A helical tyrosine sits amid leucines and glutamates at this site on a retrotransposon gag domain-containing protein from the gambiae species complex. The sequence shown may be just one domain of that protein, and the binder is an antibody Fv. All structures here are computer models, and effects on binding are predicted from their interfaces rather than measured.

Target sequence: MMSSGTLCELLRKQYSPQVAVFRERTVFYNARQEPGESVTVWYGRLKKLSVDCRFGENLEAILLDKFVTGLRSGMIMDRLCEENEGLTLELALELAVNKECALKSEVAGAGAGLC

Starting Fv: VH: EVQLQQSGPELVKPGASVKISCKASGYTFILYTINWVKQSHGKSLEWIGNILSLDGTISYNQKFKGKATLTVDKSSTTAYMELRSLTSEDSAVYYCTRSSIVSEASNYWGQGTTLTVSS VL: DIVMTQSHKFMSTSVGDRVSITCKASQDIGRDLAWYQQKPGQSPKLLIYSAKKRYTGVPDRFTGSGSGTDFTFTISSVQAEDLAVYYCQQYKVPPYTFGGGTKLEIK

Here is the predicted structure of the unmutated complex.
């Protein structure tokens, strides 16, 4: 027969992971691209924030939506907003990286090769 | 098109070290994780570890900790795996792979590097 | 470590047949499972991820199903070019372990 102390510990363990999930999701959903943060660093940070969010089968769609909606206002966000609902996460990231690279080349002139 | 081009086959003596390279092209290198996988003599596959190209964050299979060292060079878009203190048990084909953008499923594989450790 | 068990090391079939390959995880991995095909002399290629999603360019005859601990990979109408070893892999918890492989031979 299970003691009341053991039952309390089992319930506490189950409940604690669920509370942590919504705290993790709160951090995830509040995140925004920071000033000076490249789109690749922004996405990497989102991936790290998502690790304990338990989004399940919805992870890719949520990452896509948050990546786009959390971008700083400007030409990169505008470029992604030209796409329709068929936009995939991979394409969004490639478009964002390419647009960021193009904007840096325009400022730096020909030969900005790190893009 | 995405390509992972690995360095050529290696024949080495026990006790030596070897460094296998994996040159990535056709995609944005820093967005993706590179995995390393061992396949011994027509046997099953073993995940060695992975490295995130962006910041060098590594996860190792505990079995290979101390045996394998994973690094990346972002400027050359190349991942490396060094294997030390080689024994005949290290003879295998080694693959580098690229994870998909959201998961650890390996959607691209290098051609493999055959390592033979023989006295 | 999560042990991935493919109960059949070898299966023989004929062109046009339906074949199913199973993979069992030693603990719940949700849907974090991939299936790979390795043809003779080639590197593995991804066929199925997230237990049931076909990777880009993979023919419709290849399907995956299951969740939790019991997973199935099915070829609805085997073709001669499907001669290969098929591996499952879990990617829920590192180390991301593979099954032992199932070699499919075509009569």
């Amino acid at each position: 027969m299970m003691s009341s102390g053991t039952l309390c510990e089992l319930l506490r363990k189950q409940y604690s992971p669920q509370v942590a999930v919504f705290r993790e999701r709160t951090v995830f959903y509040n995140a925004r691209q920071e000033p000076g943060e490249s789109v690749t660093v922004w996405y990497g940070r989102l991936k790290k924030l998502s690790v304990d969010c338990r989004f399940g089968e919805n992870l890719e769609a949520i990452l896509l939506d948050k990546f786009v909606t959390g971008l700083r206002s400007g030409m990169i966000m505008d470029r992604l907003c030209e796409e329709n609902e068929g936009l995939t996460l991979e394409l969004a990231l490639e478009l964002a990286v390419n647009k960021e690279c193009a904007l840096k080349s325009e400022v730096a002139g020909a030969g900005a090769g790190l893009c | 098109e995405v390509q992972l081009q690995q360095s050529g086959p290696e024949l080495v003596k026990p006790g030596a070290s070897v460094k296998i390279s994996c040159k990535a092209s056709g995609y944005t290198f820093i967005l993706y994780t590179i995995n390393w996988v061992k396949q011994s003599h027509g046997k099953s596959l073993e995940w060695i570890g992975n490295i995130l190209s962006l910041d060098g964050t590594i996860s190792y299979n505990q079995k290979f900790k101390g045996k394998a060292t994973l690094t990346v060079d972002k400027s050359s878009t190349t991942a490396y795996m060094e294997l030390r203190s080689l024994t005949s048990e290290d003879s295998a084909v080694y693959y580098c792979t690229r994870s998909s953008i959201v998961s650890e499923a390996s959607n691209y594989w290098g051609q493999g590097t055959t390592l033979t450790v023989s006295s | 470590d999560i042990v991935m068990t493919q109960s059949h090391k070898f299966m023989s079939t004929s062109v046009g047949d339906r074949v199913s390959i199973t993979c069992k995880a030693s603990q719940d991995i949700g849907r974090d499972l991939a299936w790979y095909q390795q043809k003779p002399g080639q590197s593995p290629k991804l066929l199925i991820y997230s237990a049931k999603k076909r990777y880009t360019g993979v023919p419709d005859r290849f399907t995956g199903s299951g969740s939790g601990t019991d997973f199935t990979f099915t070829i609805s109408s085997v073709q001669a070019e499907d001669l290969a070893v098929y591996y499952c892999q879990q990617y829920k918890v590192p180390p991301y372990t593979f099954g032992g492989g199932t070699k499919l031979e075509i009569k």

HC and LC mark the antibody's heavy and light chains, each numbered sequentially. In the starting model, HC I101 in CDR-H3 rests against that tyrosine, target Y43, with HC V102 and HC R98 also touching the target. CDR-H1 contributes HC T28, I30 and L31, and LC R31 reaches target E57 in a loop. Each variant is compared with the parent sequence, the best design up to that point.

## Variant 1

HC L31->N, HC Y32->W and HC R98->L together are predicted to weaken binding greatly. In the parent, HC L31 lies against target T40 and L93, HC Y32 grazes target E90 and E94, and HC R98 forms a salt bridge with target E90. The variant has no reliable placement on the target. Losing both a hydrophobic contact and a charge pair could explain this, though the effects cannot be separated.

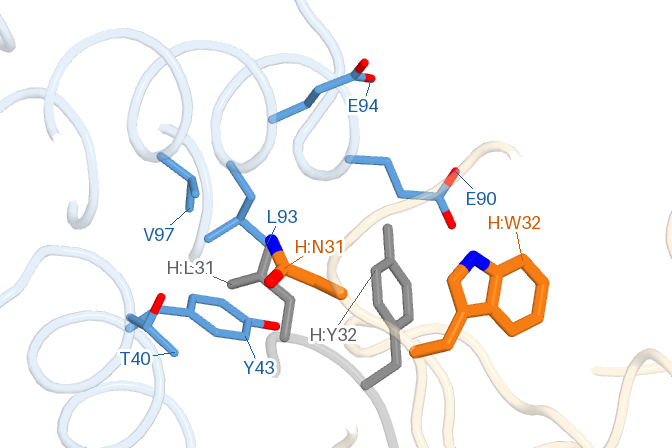
HC L31->N and Y32->W near target T40, E90, L93 and E94, with old side chains gray, new ones orange and target residues blue. Throughout, dashed lines are the polar contacts of just the one model drawn; only those that persist from model to model count as bonds in the text.

## Variant 2

A large loss of binding is predicted for HC I30->V, HC D55->N and HC V102->R. Originally HC I30 touches target T40, HC D55 in CDR-H2 skims target K48, and HC V102 leans on target L59 and E60. Arginine might seem a match for that glutamate, but it also brings bulk and charge beside a leucine. The model finds no dependable pose in which to check this.

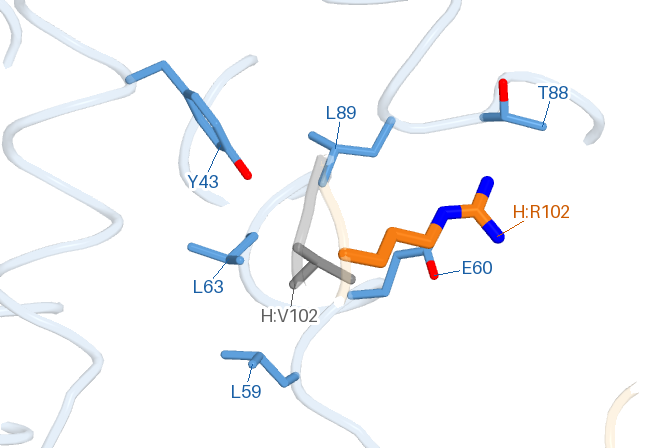
HC V102->R, overlaid on the parent pose, near target L59, E60 and L63.

## Variant 3

HC T28->V, HC N107->R and LC R31->Y are predicted to leave binding about the same. HC V28 gives up threonine's hydrogen bond to target E94 for packing against target E94 and V97. LC Y31 loses arginine's contact with target E57, and HC I101 slips off target E90. HC 107 in CDR-H3 makes no lasting contact either way. Gains and losses may cancel, and the parent sequence is kept.

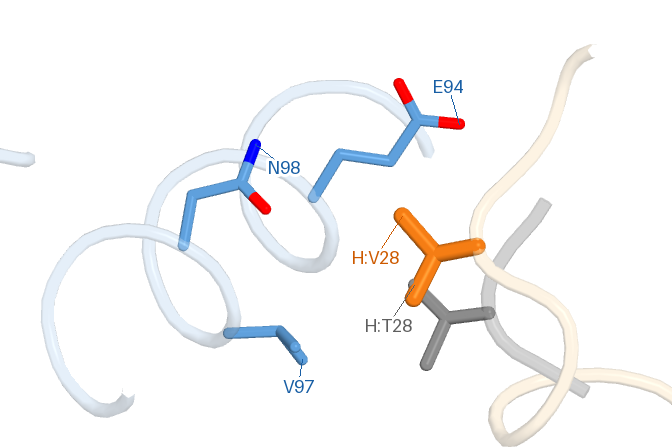
HC T28->V beside target E94, V97 and N98.

## Variant 4

Combining HC T28->I, HC L31->K and HC Y32->L is predicted to weaken binding sharply. All lie in CDR-H1, and no convincing complex emerges. Isoleucine cannot make HC T28's hydrogen bond to target E94, although variant 3 tolerates that loss. Likelier causes are a charge where HC L31 meets target L93, or the removal of the HC Y32 ring.

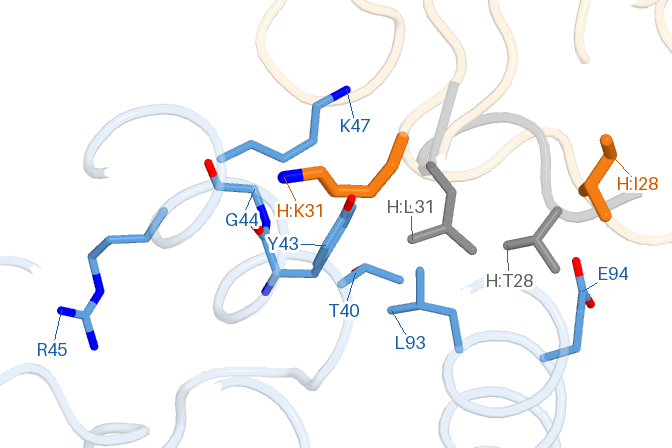
HC L31->K and T28->I, superimposed on the parent pose, near target T40, L93 and E94.

## Variant 5

With HC T28->Y, HC L31->Y and HC L54->S, binding is predicted to weaken substantially. Large rings replace the side chains facing target E94, T40 and L93, while serine shortens a CDR-H2 residue that only brushes target T40. Crowding along CDR-H1 is plausible, but the variant's position is too uncertain to show it.

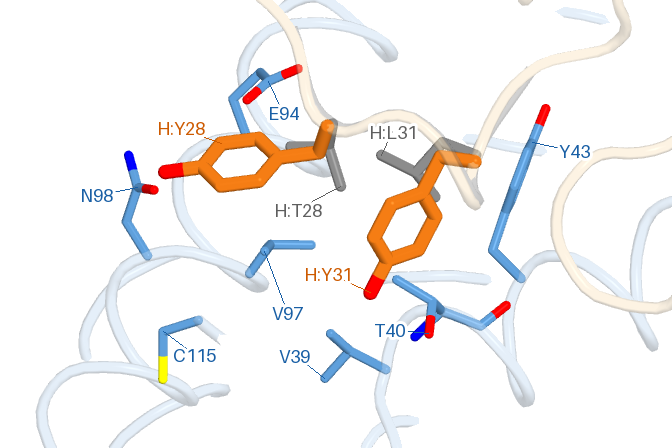
HC L31->Y and T28->Y, placed in the parent pose, near target T40, Y43, E94 and V97.

## Variant 6

HC Y32->F, HC D55->N and HC V102->Y are predicted to weaken binding greatly. Phenylalanine removes a hydroxyl near target E90 and E94, asparagine removes a negative charge near target K48, and tyrosine enlarges the side chain against target L59 and E60. Even the conservative changes could matter, since no trustworthy pose remains to single one out.

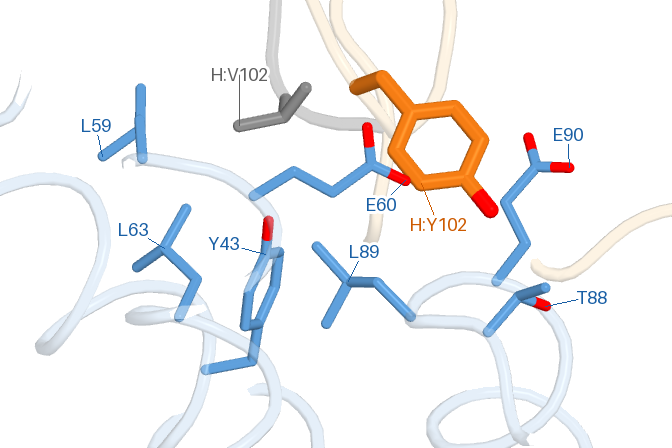
HC V102->Y, overlaid on the parent pose, among target Y43, L59, E60 and L63.

## Variant 7

The prediction for HC Y32->R, HC L54->F and HC V102->L is much weaker binding. Arginine could in principle pair with target E90 or E94, which HC Y32 only skirts, yet the Fv does not settle on the site. Phenylalanine adds bulk by target T40, while leucine preserves the hydrophobic character facing target L59. The old contacts do not reveal which change is responsible.

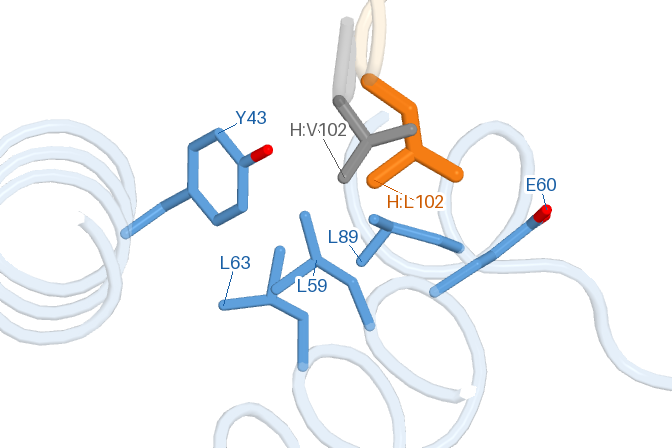
HC V102->L with target Y43, L59, E60, L63 and L89.

## Variant 8

HC L31->R, HC Y32->R and HC L54->F are predicted to weaken binding severely. Again the placement is unreliable. Positive charge in CDR-H1 looks complementary to target E90 and E94, but it sacrifices HC L31's packing on target T40 and L93. The changes at HC 32 and 54 recur from variant 7, so they are also suspects.

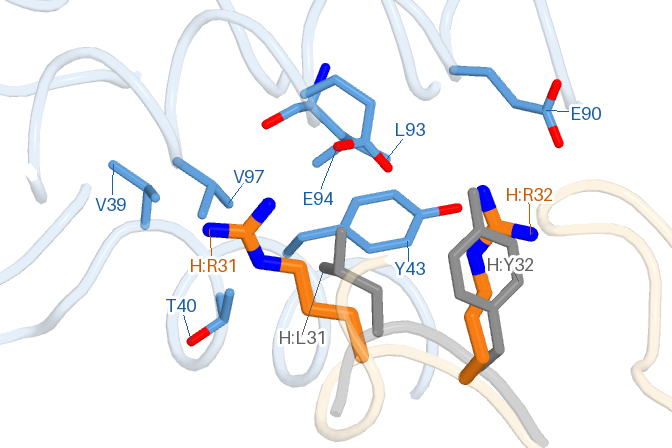
HC L31->R and Y32->R, set into the parent pose, near target T40, E90, L93 and E94.

## Variant 9

For HC I30->R, HC I101->K and LC R31->K, predicted binding weakens by a wide margin. In the parent, HC I101 nestles against target Y43, L89, E90 and L93, and its backbone hydrogen-bonds to target Y43 and K47. Burying lysine there is probably costly. The contacts of HC I30 with target T40 and LC R31 with target E57 are also at stake, and no credible pose results.

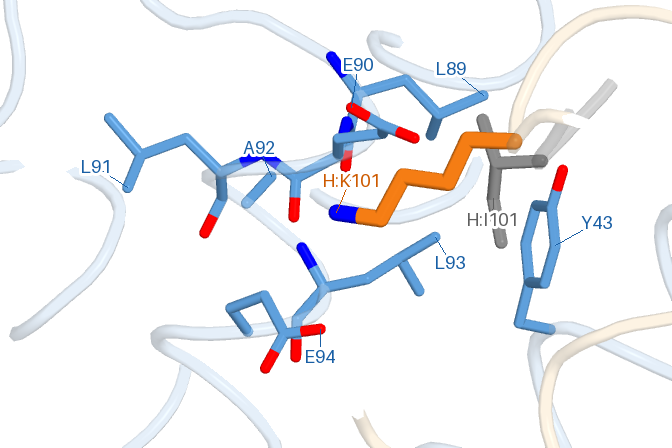
HC I101->K, superimposed on the parent pose, among target Y43, L89, E90 and L93.

## Variant 10

HC L54->H, HC I58->T and HC I101->V are predicted to strengthen binding. HC H54 packs against target T40, which leucine hardly reached. HC V101 keeps the backbone hydrogen bonds and the packing on target L89, E90 and L93, but no longer presses on target Y43. HC 58 in CDR-H2 stays clear of the target.

Elsewhere, HC T28 loses its hydrogen bond to target E94, and HC L31 leaves target T40 to lie along target L93, E94 and V97. The smaller valine may let the loops seat differently, though no change is isolated. This variant becomes the parent sequence.

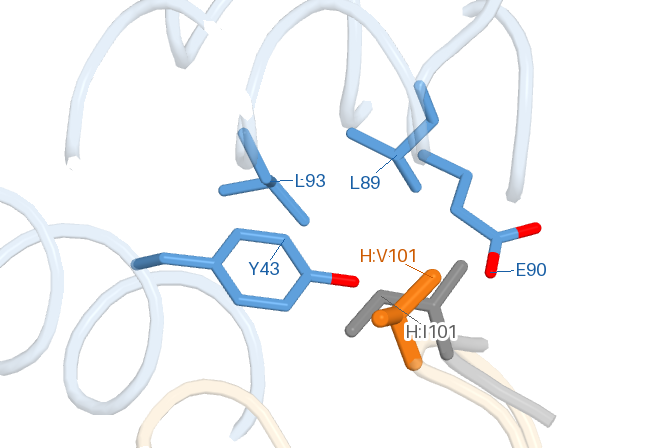
HC I101->V among target Y43, L89, E90 and L93.

## Variant 11

HC T28->V, HC L31->Q and LC R31->T are predicted to weaken binding greatly relative to the new parent, leaving no well-defined complex. HC T28 and LC R31 make only glancing contacts in this parent, and variant 3 tolerates changes at both. Suspicion therefore falls on the polar glutamine, which replaces a leucine lying against target L93, E94 and V97.

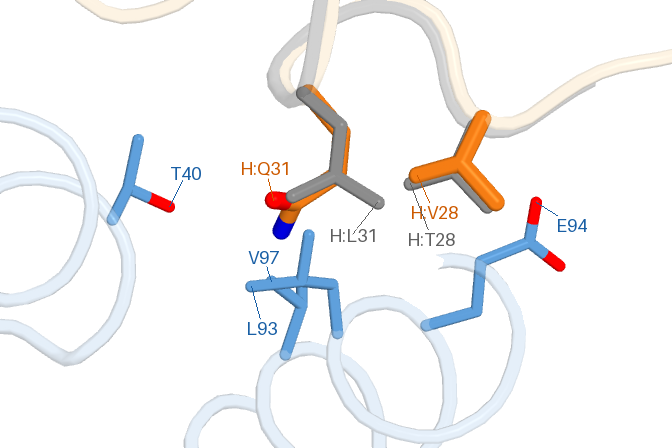
HC L31->Q and T28->V, overlaid on the parent pose, near target L93, E94 and V97.

## Variant 12

Little change in binding is predicted for HC H54->D, HC V102->L and LC V93->S. HC D54 turns packing on target T40 into a hydrogen bond. HC L102 touches target L59 and E60 as valine does, so leucine can fit here despite variant 7. LC 93 in CDR-L3 has no persistent contact. HC T28 gains packing on target V97 and HC Y32 a hydrogen bond to target E94, but these bring no clear benefit, and the parent stays.

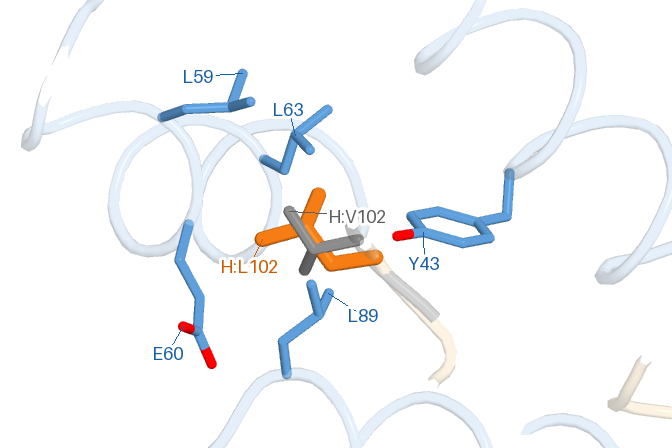
HC V102->L beside target L59, E60 and L63.

## Variant 13

HC I30->F, HC L31->V and HC V102->P are predicted to weaken binding drastically. Phenylalanine enlarges the residue against target V97, and valine shortens the one spanning target L93, E94 and V97. Proline, facing target L59 and E60, restricts the backbone next to the hydrogen bonds of HC V101. The model cannot place this Fv with confidence, suggesting that shape matters as well as hydrophobicity.

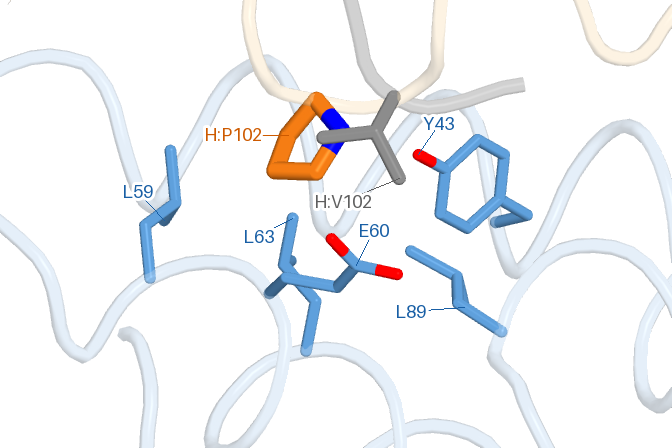
HC V102->P near target Y43, L59, E60 and L63.

## Variant 14

Together, HC T28->V, HC H54->D and HC N107->M are predicted to strengthen binding. HC V28 packs on target E94 and V97, which threonine only grazes in the parent, and HC D54 hydrogen-bonds to target T40 where histidine packed. HC I30 regains target T40, and HC Y32 gains a hydrogen bond to target E94.

HC 107 still has no stable target contact. The valine and aspartate each appear earlier in variants with no net gain, so the benefit may come from their combination or indirectly from methionine. All three changes pass into the parent sequence.

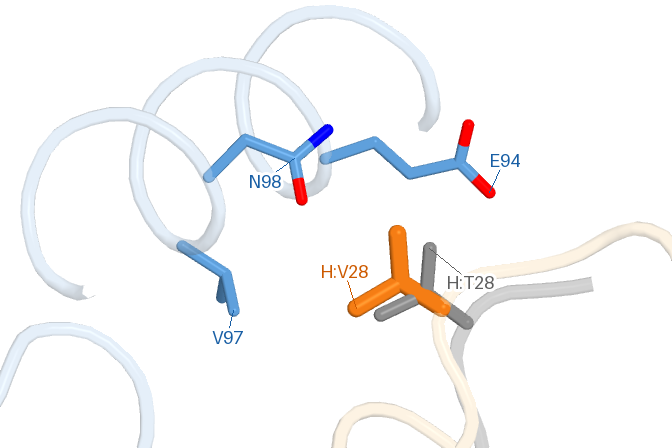
HC T28->V against target E94, V97 and N98.

## Variant 15

HC D54->H, HC S100->G and HC V102->L are predicted to make no real difference to binding. Histidine trades the hydrogen bond with target T40 for packing, and HC I30 loses touch with that threonine. HC L102 settles against target L59, E60 and L63, where the parent's valine makes only light contact. HC 100 in CDR-H3 stays out of the interface. The added packing may offset the losses, and the parent is retained.

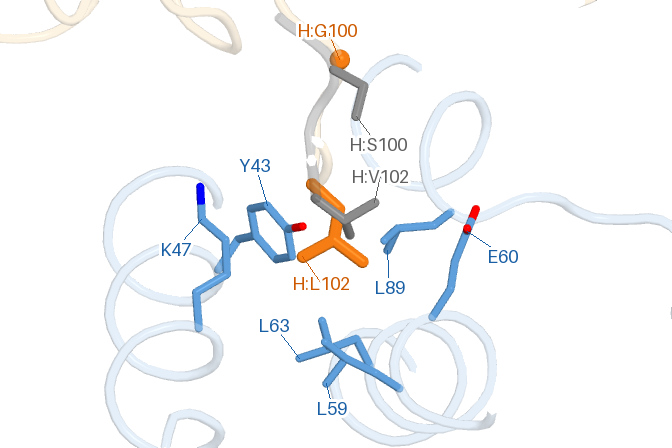
HC V102->L and S100->G near target Y43, L59, E60 and L63.

## Variant 16

Binding is predicted to weaken greatly with HC Y32->M, HC D54->L and LC R31->Y. In the parent, HC Y32 hydrogen-bonds to target E90 and E94, HC D54 does so with target T40, and LC R31 forms a salt bridge with target E57. Methionine and leucine cannot make those hydrogen bonds, and tyrosine lacks the charge. This combined loss may be why no dependable pose is found.

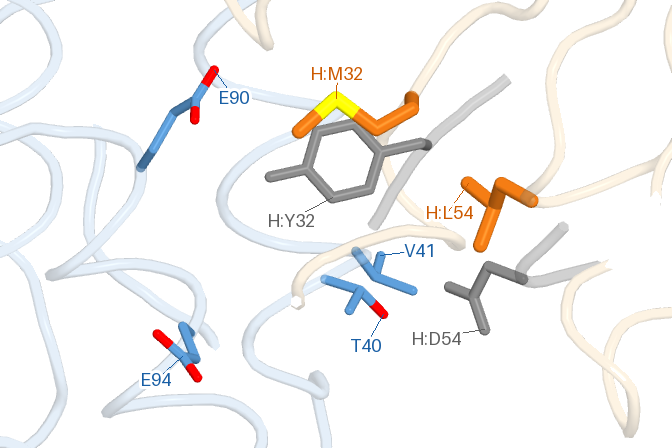
HC Y32->M and D54->L near target T40, E90 and E94.

## Variant 17

HC D54->L, HC V101->I and LC V93->A are predicted to weaken binding considerably, although the Fv still sits on the site. HC L54 packs on target T40 without a hydrogen bond. HC I101 keeps its backbone bonds and regains packing on target Y43 but loses target E90, while HC I30 loses target V97. LC 93 remains out of contact. The HC changes reverse positions altered in variant 10, supporting a role for one or both. The parent stays.

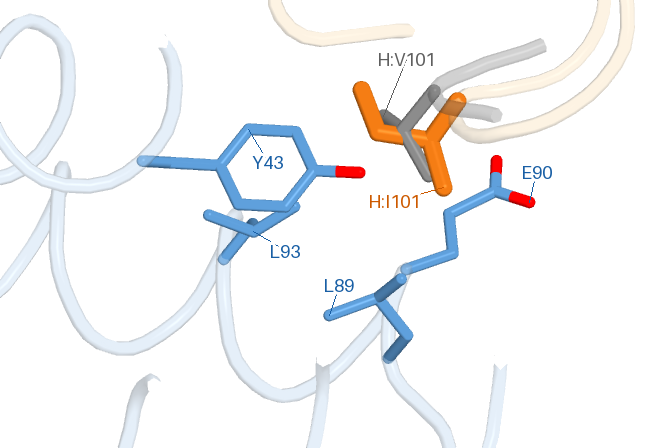
HC V101->I among target Y43, L89, E90 and L93.

## What the target favors

Variant 14 is the best design overall, carrying HC T28->V, L54->D, I58->T, I101->V and N107->M with the LC unchanged. It is predicted to bind much more strongly than the starting Fv, though its modelled interface is only moderately certain.

Final Fv: VH: EVQLQQSGPELVKPGASVKISCKASGYVFILYTINWVKQSHGKSLEWIGNILSDDGTTSYNQKFKGKATLTVDKSSTTAYMELRSLTSEDSAVYYCTRSSVVSEASMYWGQGTTLTVSS VL: DIVMTQSHKFMSTSVGDRVSITCKASQDIGRDLAWYQQKPGQSPKLLIYSAKKRYTGVPDRFTGSGSGTDFTFTISSVQAEDLAVYYCQQYKVPPYTFGGGTKLEIK

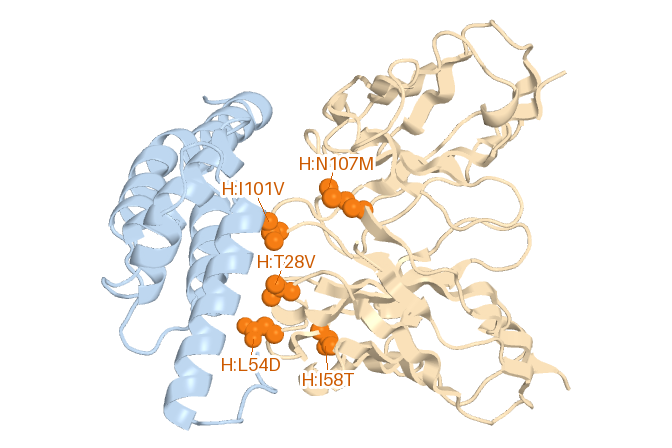
The final complex, with the target pale blue, the binder pale orange and side chains that differ from the start as orange spheres.

The predictions favor a compact hydrophobic side chain, such as valine, at HC 101, against target L89, E90 and L93, with its backbone bonded to target Y43 and K47. Aliphatic HC V28, I30 and L31 cover the surface around target L93, E94 and V97. Polar partners surround this core: HC Y32 for target E90 and E94, HC R98 for target E90, and LC R31 and K52 for target E57. Aspartate or histidine suits HC 54 beside target T40, and valine or leucine suits HC 102.

Every variant that replaces HC I30, L31 or Y32 is predicted to bind far more weakly, so these are best kept. The predictions also disfavor positive charge at HC 101 or 102, tyrosine or proline at HC 102, and leucine or phenylalanine at HC 54. Because changes always come in groups, these preferences are inferences rather than isolated effects.